The target is ATP synthase subunit delta from Halanaerobium.

Target sequence, possibly a single domain: MKNEVASKYSRALFALGKDHENLLELKDSLAEFWQLVLENEDLNQLLFHQRIMPADKKRTLNEIFAEELSDDILHFLFILIDKRREFFLESIIKEFNNLVDDAESILHVKVTSAVELDDSILAKLKEKLNSLLDYNIKIENKIDEEIIAGIVLKIEDYIIDGSLRNGLSSLEQKLKSIPVSKLGVN

Starting minibinder sequence: GEEDEEDDEEDRAQIAMLRRLARSFRRWLKRLKRKLASGDLDPEVARRRIKLARSVLKRIARLIQ

Predicted structure:
Amino acid sequence: MKNEVASKYSRALFALGKDHENLLELKDSLAEFWQLVLENEDLNQLLFHQRIMPADKKRTLNEIFAEELSDDILHFLFILIDKRREFFLESIIKEFNNLVDDAESILHVKVTSAVELDDSILAKLKEKLNSLLDYNIKIENKIDEEIIAGIVLKIEDYIIDGSLRNGLSSLEQKLKSIPVSKLGVN
Amino acid sequence: GEEDEEDDEEDRAQIAMLRRLARSFRRWLKRLKRKLASGDLDPEVARRRIKLARSVLKRIARLIQ
């Protein structure tokens, strides 16, 4: 579901990151900050509690995070606090991440296999997918022992089942049939 | 005067908040160390977050003093 507030602020942060040429840094830093919020109940309360005055929120965040968060991120958080939009932060981060991934041509591929794939196999798979799809592939390997042999690829909403259960011959055909337009490129 | 009294109350409230944050981050640091030892979290991620938690705790300790 599209959120007009999240879209407005995520696009603003994206434009800032484009101007400063630090989109990936902003994405990584915001992801780490959000994990801090999720893992630290008192930080969650500081950020989201309605009875804490905006000035107090901003001062405390600045004093704690001035050396750990860039000015771009801190000032963005201050804008959200001043506008009473901090509750949209999770949605803003999600939409920002999508914008950054699109701009950097990053494609996330989930690889499910019966056993853990070693690094050399993962590297070869990544290289093949990069070549076929013309994207910067990020692979996540997941183990499912109910797969007898082979792998299952999930690319966006597309599932390609190359496990022994569905036969080896179908994997190549399914990989070749993926429309590039359905991988998040118009 | 009365302005000094309000400043003291704001300072005490801020220190109380900082102490709560410090306790939260100490608990998080303990969880991170456990996850690193058990392998439940990627070691590089765990070490990075441990370093972050320690940095935040040092900042808070300085602010309280």

All structures and binding outcomes described here are computational predictions rather than measurements.

The first candidate carries the binder mutations Arg20→Ile/Ser24→Asp and comes out far behind the starting design in the prediction. Originally, Arg20 forms a salt bridge with target Asp42, while Ser24 rests against that aspartate and hydrogen-bonds to target Asn40. The candidate cannot be placed reliably on the target, so its contacts are unknown, but removing a positive charge and adding a negative one beside Asp42 plausibly turns attraction into repulsion.

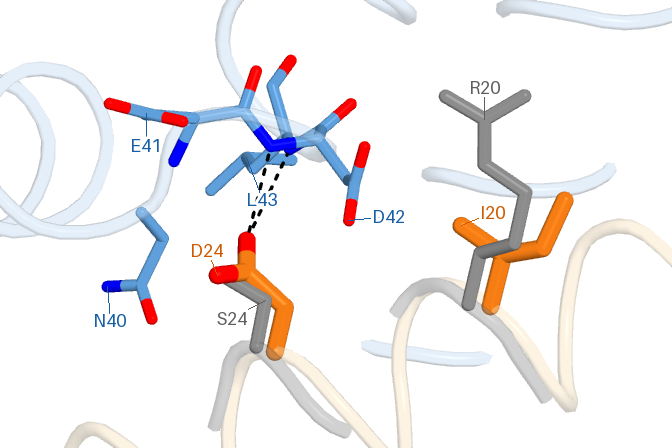
Binder Arg20→Ile/Ser24→Asp near target Asn40 and Asp42, with old side chains in gray, new ones in orange and target residues in blue. Dashes in these pictures mark polar contacts in a single prediction; the text goes by what most predictions agree on, which may be fewer bonds.

Leu21→Thr/Arg49→Tyr scores below the starting design. There, binder Leu21 lies against target Asp42 and Leu43, and binder Arg49 pairs with target Glu32 and touches Gln35. No dependable arrangement emerges after the change. Threonine offers less nonpolar surface and tyrosine has no positive charge, so either could be responsible.

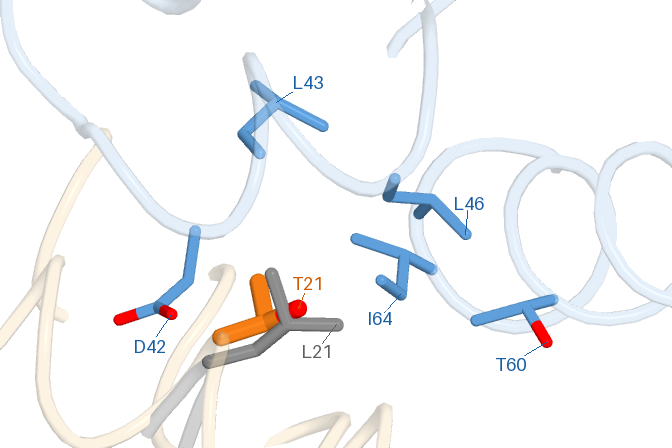
Binder Leu21→Thr with target Asp42, Leu43 and Leu46.

With Gln14→His/Arg59→Lys, the candidate comes out far ahead in the prediction. On the binder's first helix, His14 keeps the glutamine's hydrogen bond to target Glu63 and also packs against target Arg59, Thr60 and Glu63. On the second helix, the old arginine bonds to the backbone of target Glu63 and pairs with Glu67, whereas Lys59 lies along target Ile64 and Glu67. Binder Phe25 also gains contact with target Leu36. Closer packing may explain the gain, although neither mutation is tested alone. Both are carried forward in the best design so far.

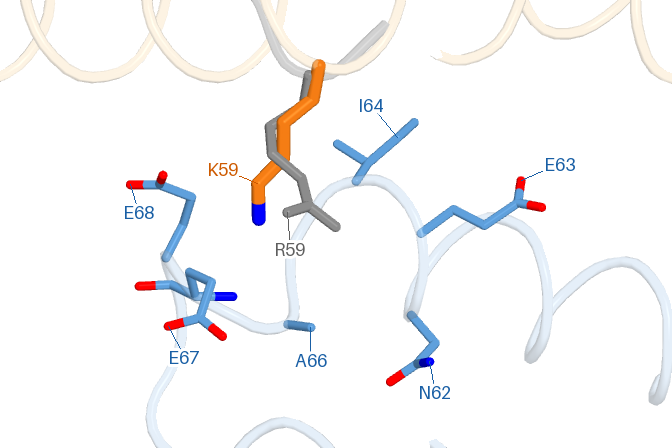
Binder Arg59→Lys with target Glu63, Ile64, Glu67 and Glu68.

Leu18→Arg/Phe25→Leu scores far below this new design. Binder Leu18 only grazes target Thr60, Glu63 and Ile64, and arginine there adds a salt bridge to Glu63. Leu25 retains the phenylalanine's contacts with target Leu36 and Asn40. Although new bonds form to target Asp42, binder His14 loses its hydrogen bond to Glu63, binder Met17 leaves target Thr60, and binder Glu10 approaches the like-charged target Asp56. The added bonds may come at the expense of the first helix's overall fit.

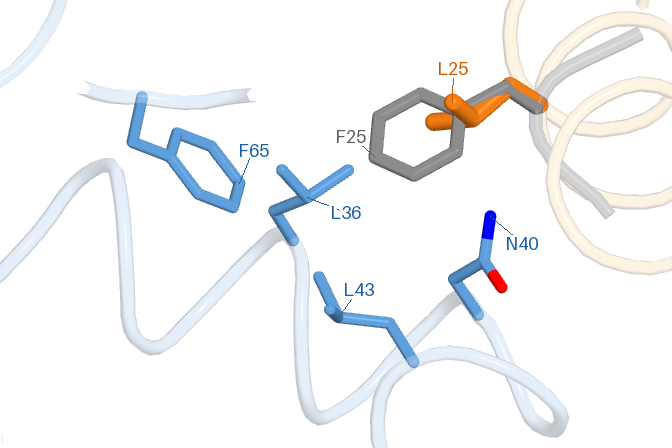
Binder Phe25→Leu with target Leu36, Asn40, Leu43 and Phe65.

The pair Arg49→Ser/Lys59→His comes out behind the best design so far. Serine gives up the salt bridge to target Glu32 and finds no stable partner. Histidine exchanges the lysine's packing on target Ile64 and Glu67 for a hydrogen bond to Glu68, and binder Phe25 loses target Leu36. Long, positive side chains probably suit these acidic patches better.

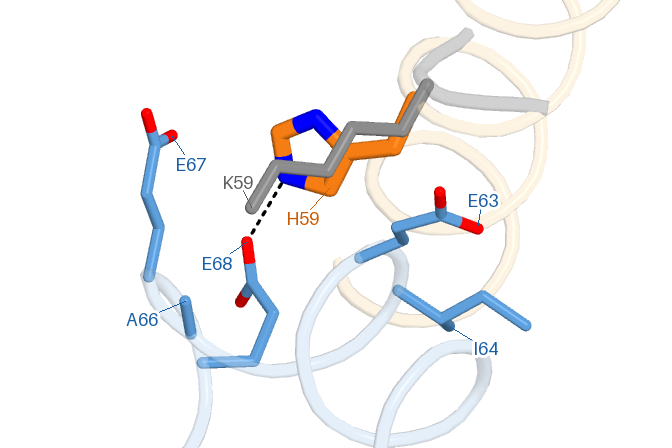
Binder Lys59→His with target Ile64, Glu67 and Glu68.

Introducing Ser55→His/Ile60→Val puts the candidate far behind in the prediction. His55 still hydrogen-bonds to target Glu68 and now packs against it, while Val60 touches target Ile64 as the isoleucine does. Binder Phe25 parts from target Leu36, but these modest differences do not explain so large a drop.

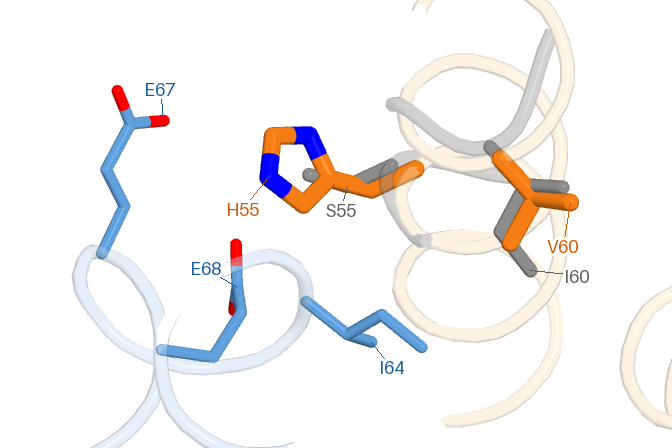
Binder Ser55→His/Ile60→Val with target Ile64, Glu67 and Glu68.

A candidate with Arg31→Leu/Lys59→Phe scores far below the best design so far. Before the change, binder Arg31 hydrogen-bonds to the backbone of target Glu39, and binder Lys59 runs along target Ile64 and Glu67. Afterwards, the binder's position is uncertain. Replacing two positive residues with hydrophobic ones is expected to weaken attraction to this acidic surface.

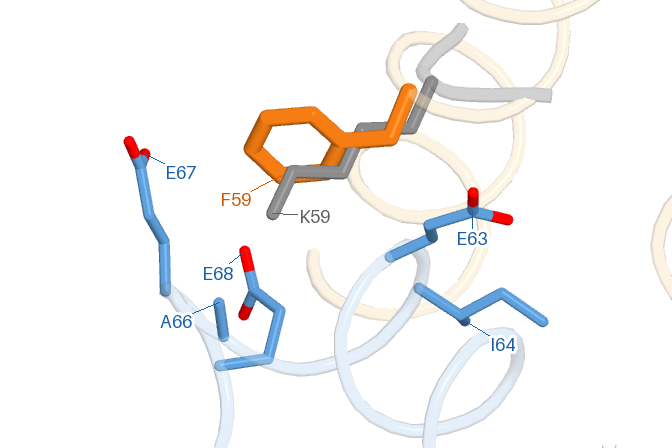
Binder Lys59→Phe with target Ile64, Glu67 and Glu68.

Asp11→Glu/Ser24→Gly scores above the best design so far. Binder Asp11 has no lasting contact, whereas glutamate, longer by a methylene group, forms a salt bridge with target Arg59. Glycine gives up the serine's packing on target Asp42 and only brushes Asn40 and Asp42. Binder Leu21 gains target Leu46, while binder Leu52 loses target Leu36. The benefit could come from the new charge pair, from extra room for the helix to settle, or from both. The two mutations are kept, and this becomes the best design so far.

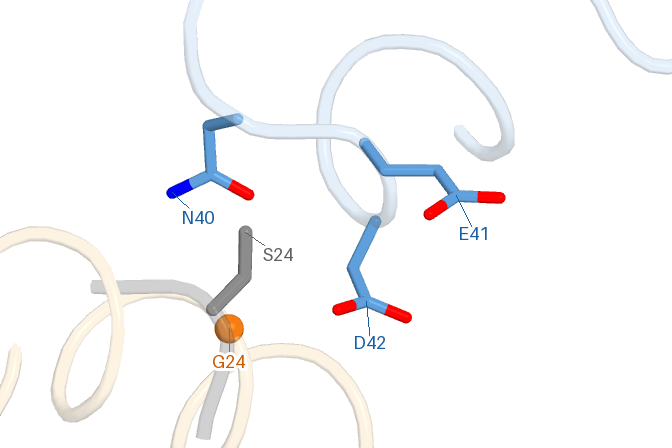
Binder Ser24→Gly with target Asn40, Glu41 and Asp42.

On that background, Glu11→Trp/Val56→Phe comes out behind in the prediction. Tryptophan forfeits the salt bridge to target Arg59 without a steady contact in return. Binder Val56 touches target Ile64, and phenylalanine extends this to Leu36, Phe65 and Glu68. Among other shifts, binder Arg20 pairs with target Asp42, but binder Leu21, Phe25 and Arg49 lose target Leu46, Leu36 and Glu32, respectively. The broader hydrophobic contact apparently does not offset the losses.

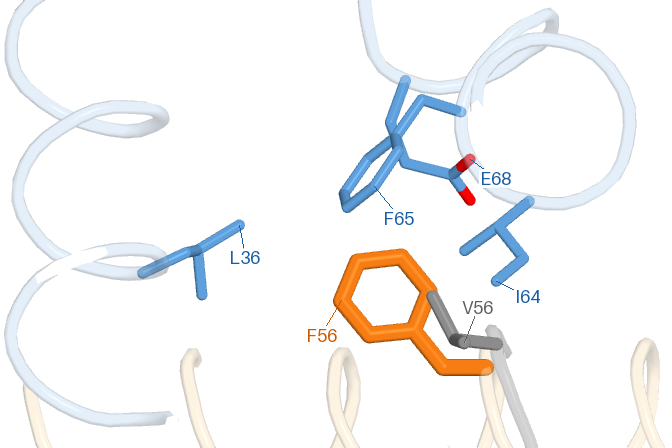
Binder Val56→Phe with target Leu36, Ile64, Phe65 and Glu68.

The Trp28→Ile/Leu52→Ile candidate scores below the best design so far. Binder Trp28 covers target Leu36 and Glu39 and hydrogen-bonds to the latter, while Ile28 touches Glu39 and Asn40 with a side chain unable to make that bond. Binder position 52 contacts target Glu68 either way. The salt bridge to target Asp42 passes from binder Arg27 to Arg20, and binder Leu21 and Arg31 lose target Leu46 and Glu39, respectively. This comparison alone cannot assign the cost to either mutation.

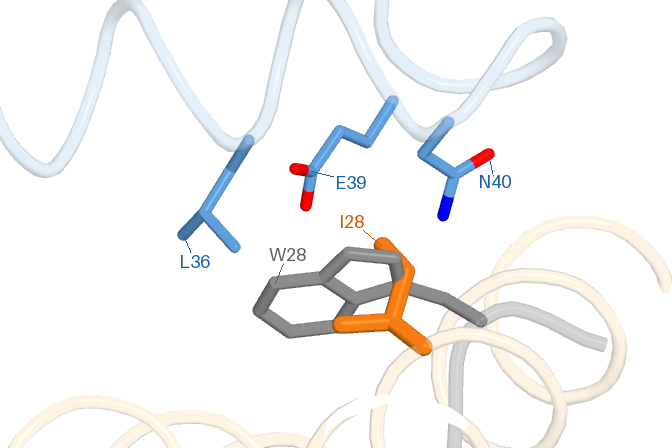
Binder Trp28→Ile with target Leu36, Glu39 and Asn40.

Leu18→Arg/Arg20→Lys leaves the candidate far behind in the prediction. Lys20 rests on target Asp42, which the arginine hardly reaches. Unlike the lightly engaged leucine, Arg18 pairs with target Glu63, but it also sits near the positive target Arg59. Binder Glu11 loses its salt bridge, and binder His14 loses its Thr60 contact and Glu63 hydrogen bond. That hydrogen bond disappears in both candidates containing Arg18, which suggests that the arginine competes with His14.

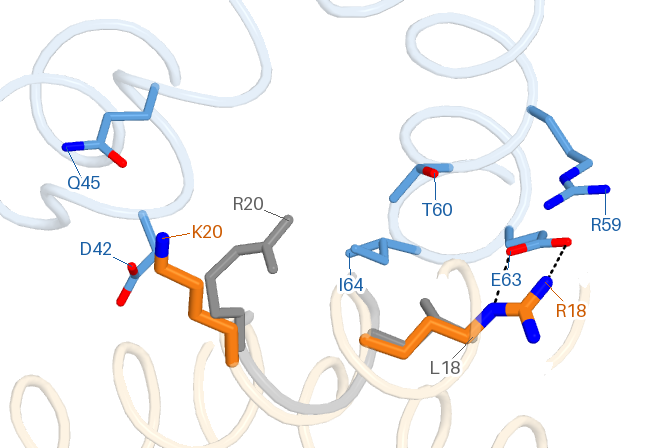
Binder Leu18→Arg/Arg20→Lys with target Asp42, Arg59, Thr60 and Glu63.

With Trp28→Ile/Lys33→Gln, the candidate scores about level with the best design so far. Ile28 lacks the tryptophan's hydrogen bond but packs against target Leu36, Glu39 and Asn40, and binder Arg20 again replaces Arg27 at target Asp42. Neither residue at binder position 33 engages the target steadily. Isoleucine thus seems tolerable at position 28, pointing to Leu52→Ile, alone or in combination, as the likelier source of the earlier pair's decline.

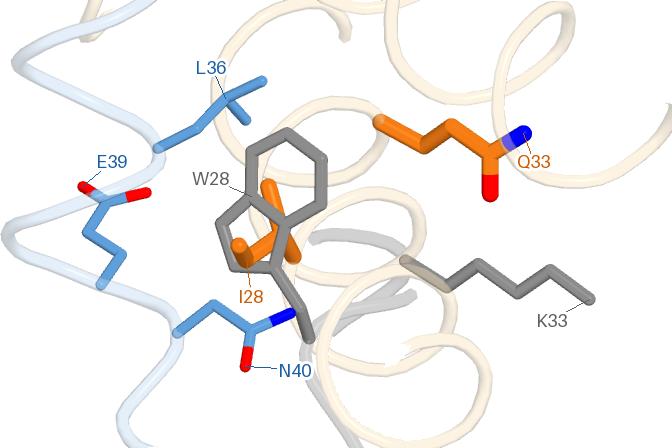
Binder Trp28→Ile/Lys33→Gln with target Leu36, Glu39 and Asn40.

His14→Asp/Arg48→Lys comes out far behind the best design so far. Binder His14 nestles against target Arg59, Thr60 and Glu63, hydrogen-bonding to both charged residues, and binder Arg48 pairs with target Glu32. The mutated complex is too uncertain for its contacts to be read. Aspartate lacks the ring and may repel Glu63, though the shorter reach of Lys48 could also contribute.

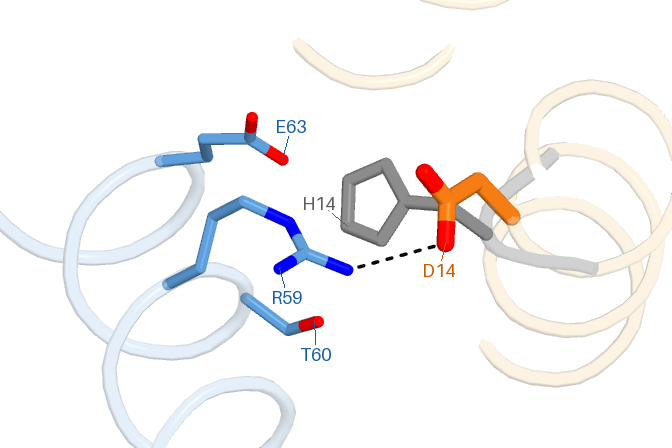
Binder His14→Asp with target Arg59, Thr60 and Glu63.

The mutations Gly24→Tyr/Leu63→His give a candidate that scores far below the best design so far. Where glycine makes almost no contact, tyrosine lies against target Leu36, Glu39 and Asn40 and hydrogen-bonds to Glu39. Binder His63 touches target Glu63 as the leucine does. Although binder Arg20 gains a salt bridge, binder Trp28 loses its hydrogen bond, Arg27 its salt bridge and Leu21 its contact with target Leu46. The bulky ring may displace its neighbors' interactions, but a cost from His63 cannot be excluded.

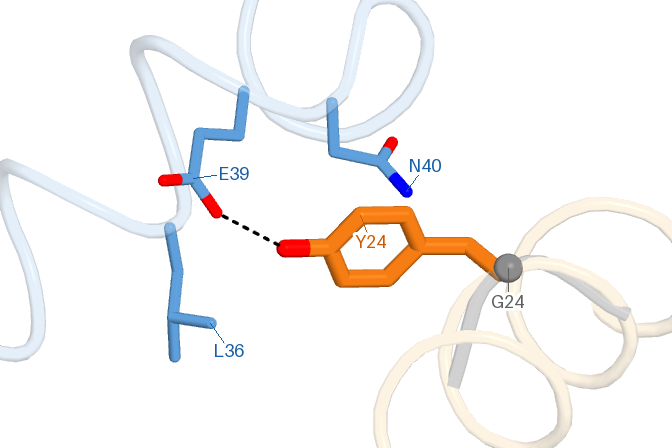
Binder Gly24→Tyr with target Leu36, Glu39 and Asn40, the old binder overlaid on the new pose.

Glu5→Ala/Lys58→Ala leaves the prediction essentially unchanged. Neither binder position has a persistent target contact before or after, and removing opposite charges preserves the net charge, which is consistent with the neutral result.

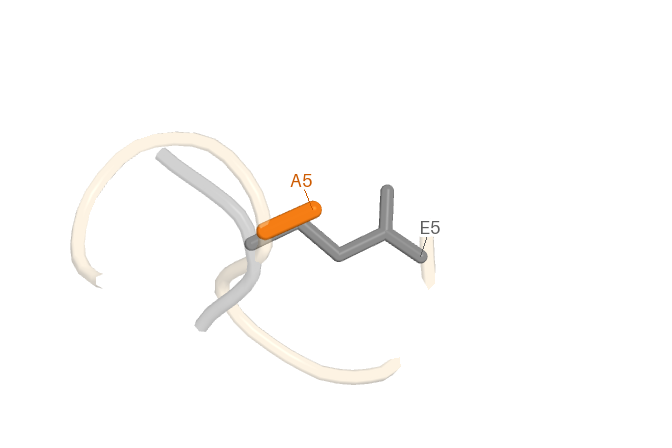
Binder Glu5→Ala, with no target residue near enough to draw.

Carrying Arg48→Tyr/Leu63→Asn, the candidate comes out far behind in the prediction. Tyrosine still touches target Glu32 but cannot reproduce the arginine's salt bridge. Binder Asn63 stays against target Glu63 with less nonpolar surface than leucine, and binder Leu21 loses target Leu46. Keeping the same partners appears insufficient when the chemistry of the contact changes.

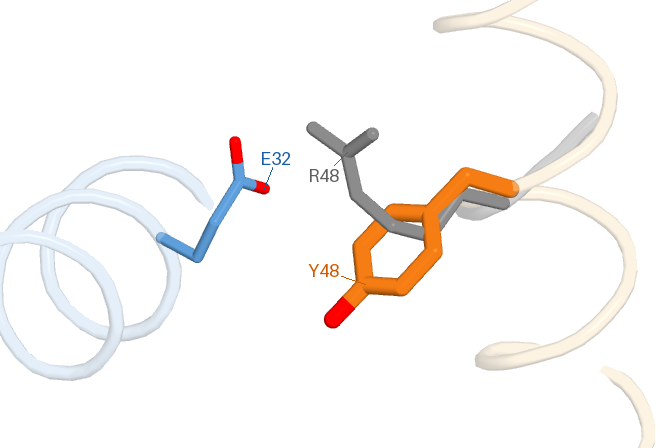
Binder Arg48→Tyr with target Glu32.

Arg49→Leu/Ser55→Asp scores far below the best design so far. Leucine reduces the salt bridge with target Glu32 to simple packing, and aspartate replaces the serine's hydrogen bond to target Glu68 with a close approach of negative charges. Some contacts form elsewhere, but binder Arg27 and Trp28 lose their polar bonds to target Asp42 and Glu39. Both mutations make the binder more negative opposite glutamates, a likely reason for the decline.

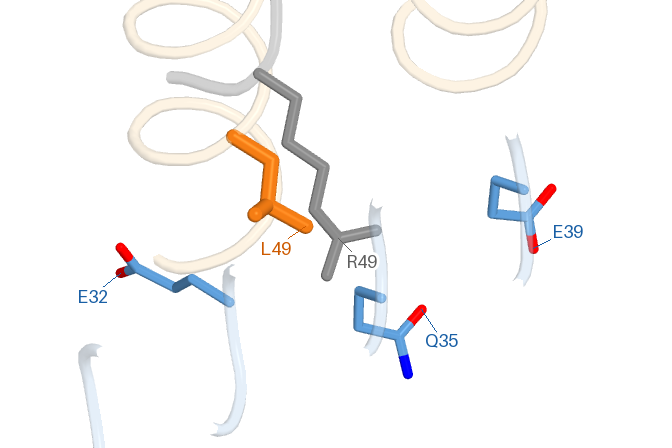
Binder Arg49→Leu with target Glu32, Gln35 and Glu39.

The best design overall carries Asp11→Glu/Gln14→His/Ser24→Gly/Arg59→Lys. It comes out far ahead of the starting design, and its interface is predicted with confidence.

Final sequence: GEEDEEDDEEERAHIAMLRRLARGFRRWLKRLKRKLASGDLDPEVARRRIKLARSVLKKIARLIQ

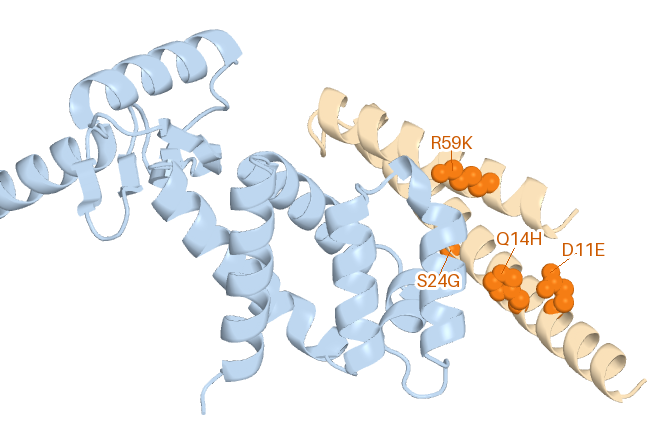
The whole final complex, with the target in pale blue, the binder in pale orange and side chains that differ from the start as orange spheres.

Against this largely acidic site, the predictions favor a hydrophobic center bordered by positive side chains, although the paired mutations make each positional preference an inference. At the center, binder Met17 and Leu21 cover the patch around target Leu46, binder Phe25 and Trp28 meet target Leu36, and binder Val56 and Ile60 meet target Ile64. Position 28 tolerates isoleucine, while leucine appears preferable at binder positions 52 and 63.

Around this center, binder Arg27 faces target Asp42, Arg31 the backbone of Glu39, Arg48 and Arg49 face Glu32, and Lys59 forms salt bridges with Glu67 and Glu68. A small, neutral hydrogen-bond donor such as binder Ser55 also suits Glu68. Near target Arg59, the favored arrangement is a glutamate at binder position 11 and a histidine at 14 that links Arg59 with Glu63.

The predictions disfavor removing the binder's interfacial positive charges, placing aspartate at 14, 24 or 55, and introducing arginine at 18. They also lean toward glycine at 24 and valine at 56 over aromatic rings, whose extra contacts are accompanied by the loss of existing ones.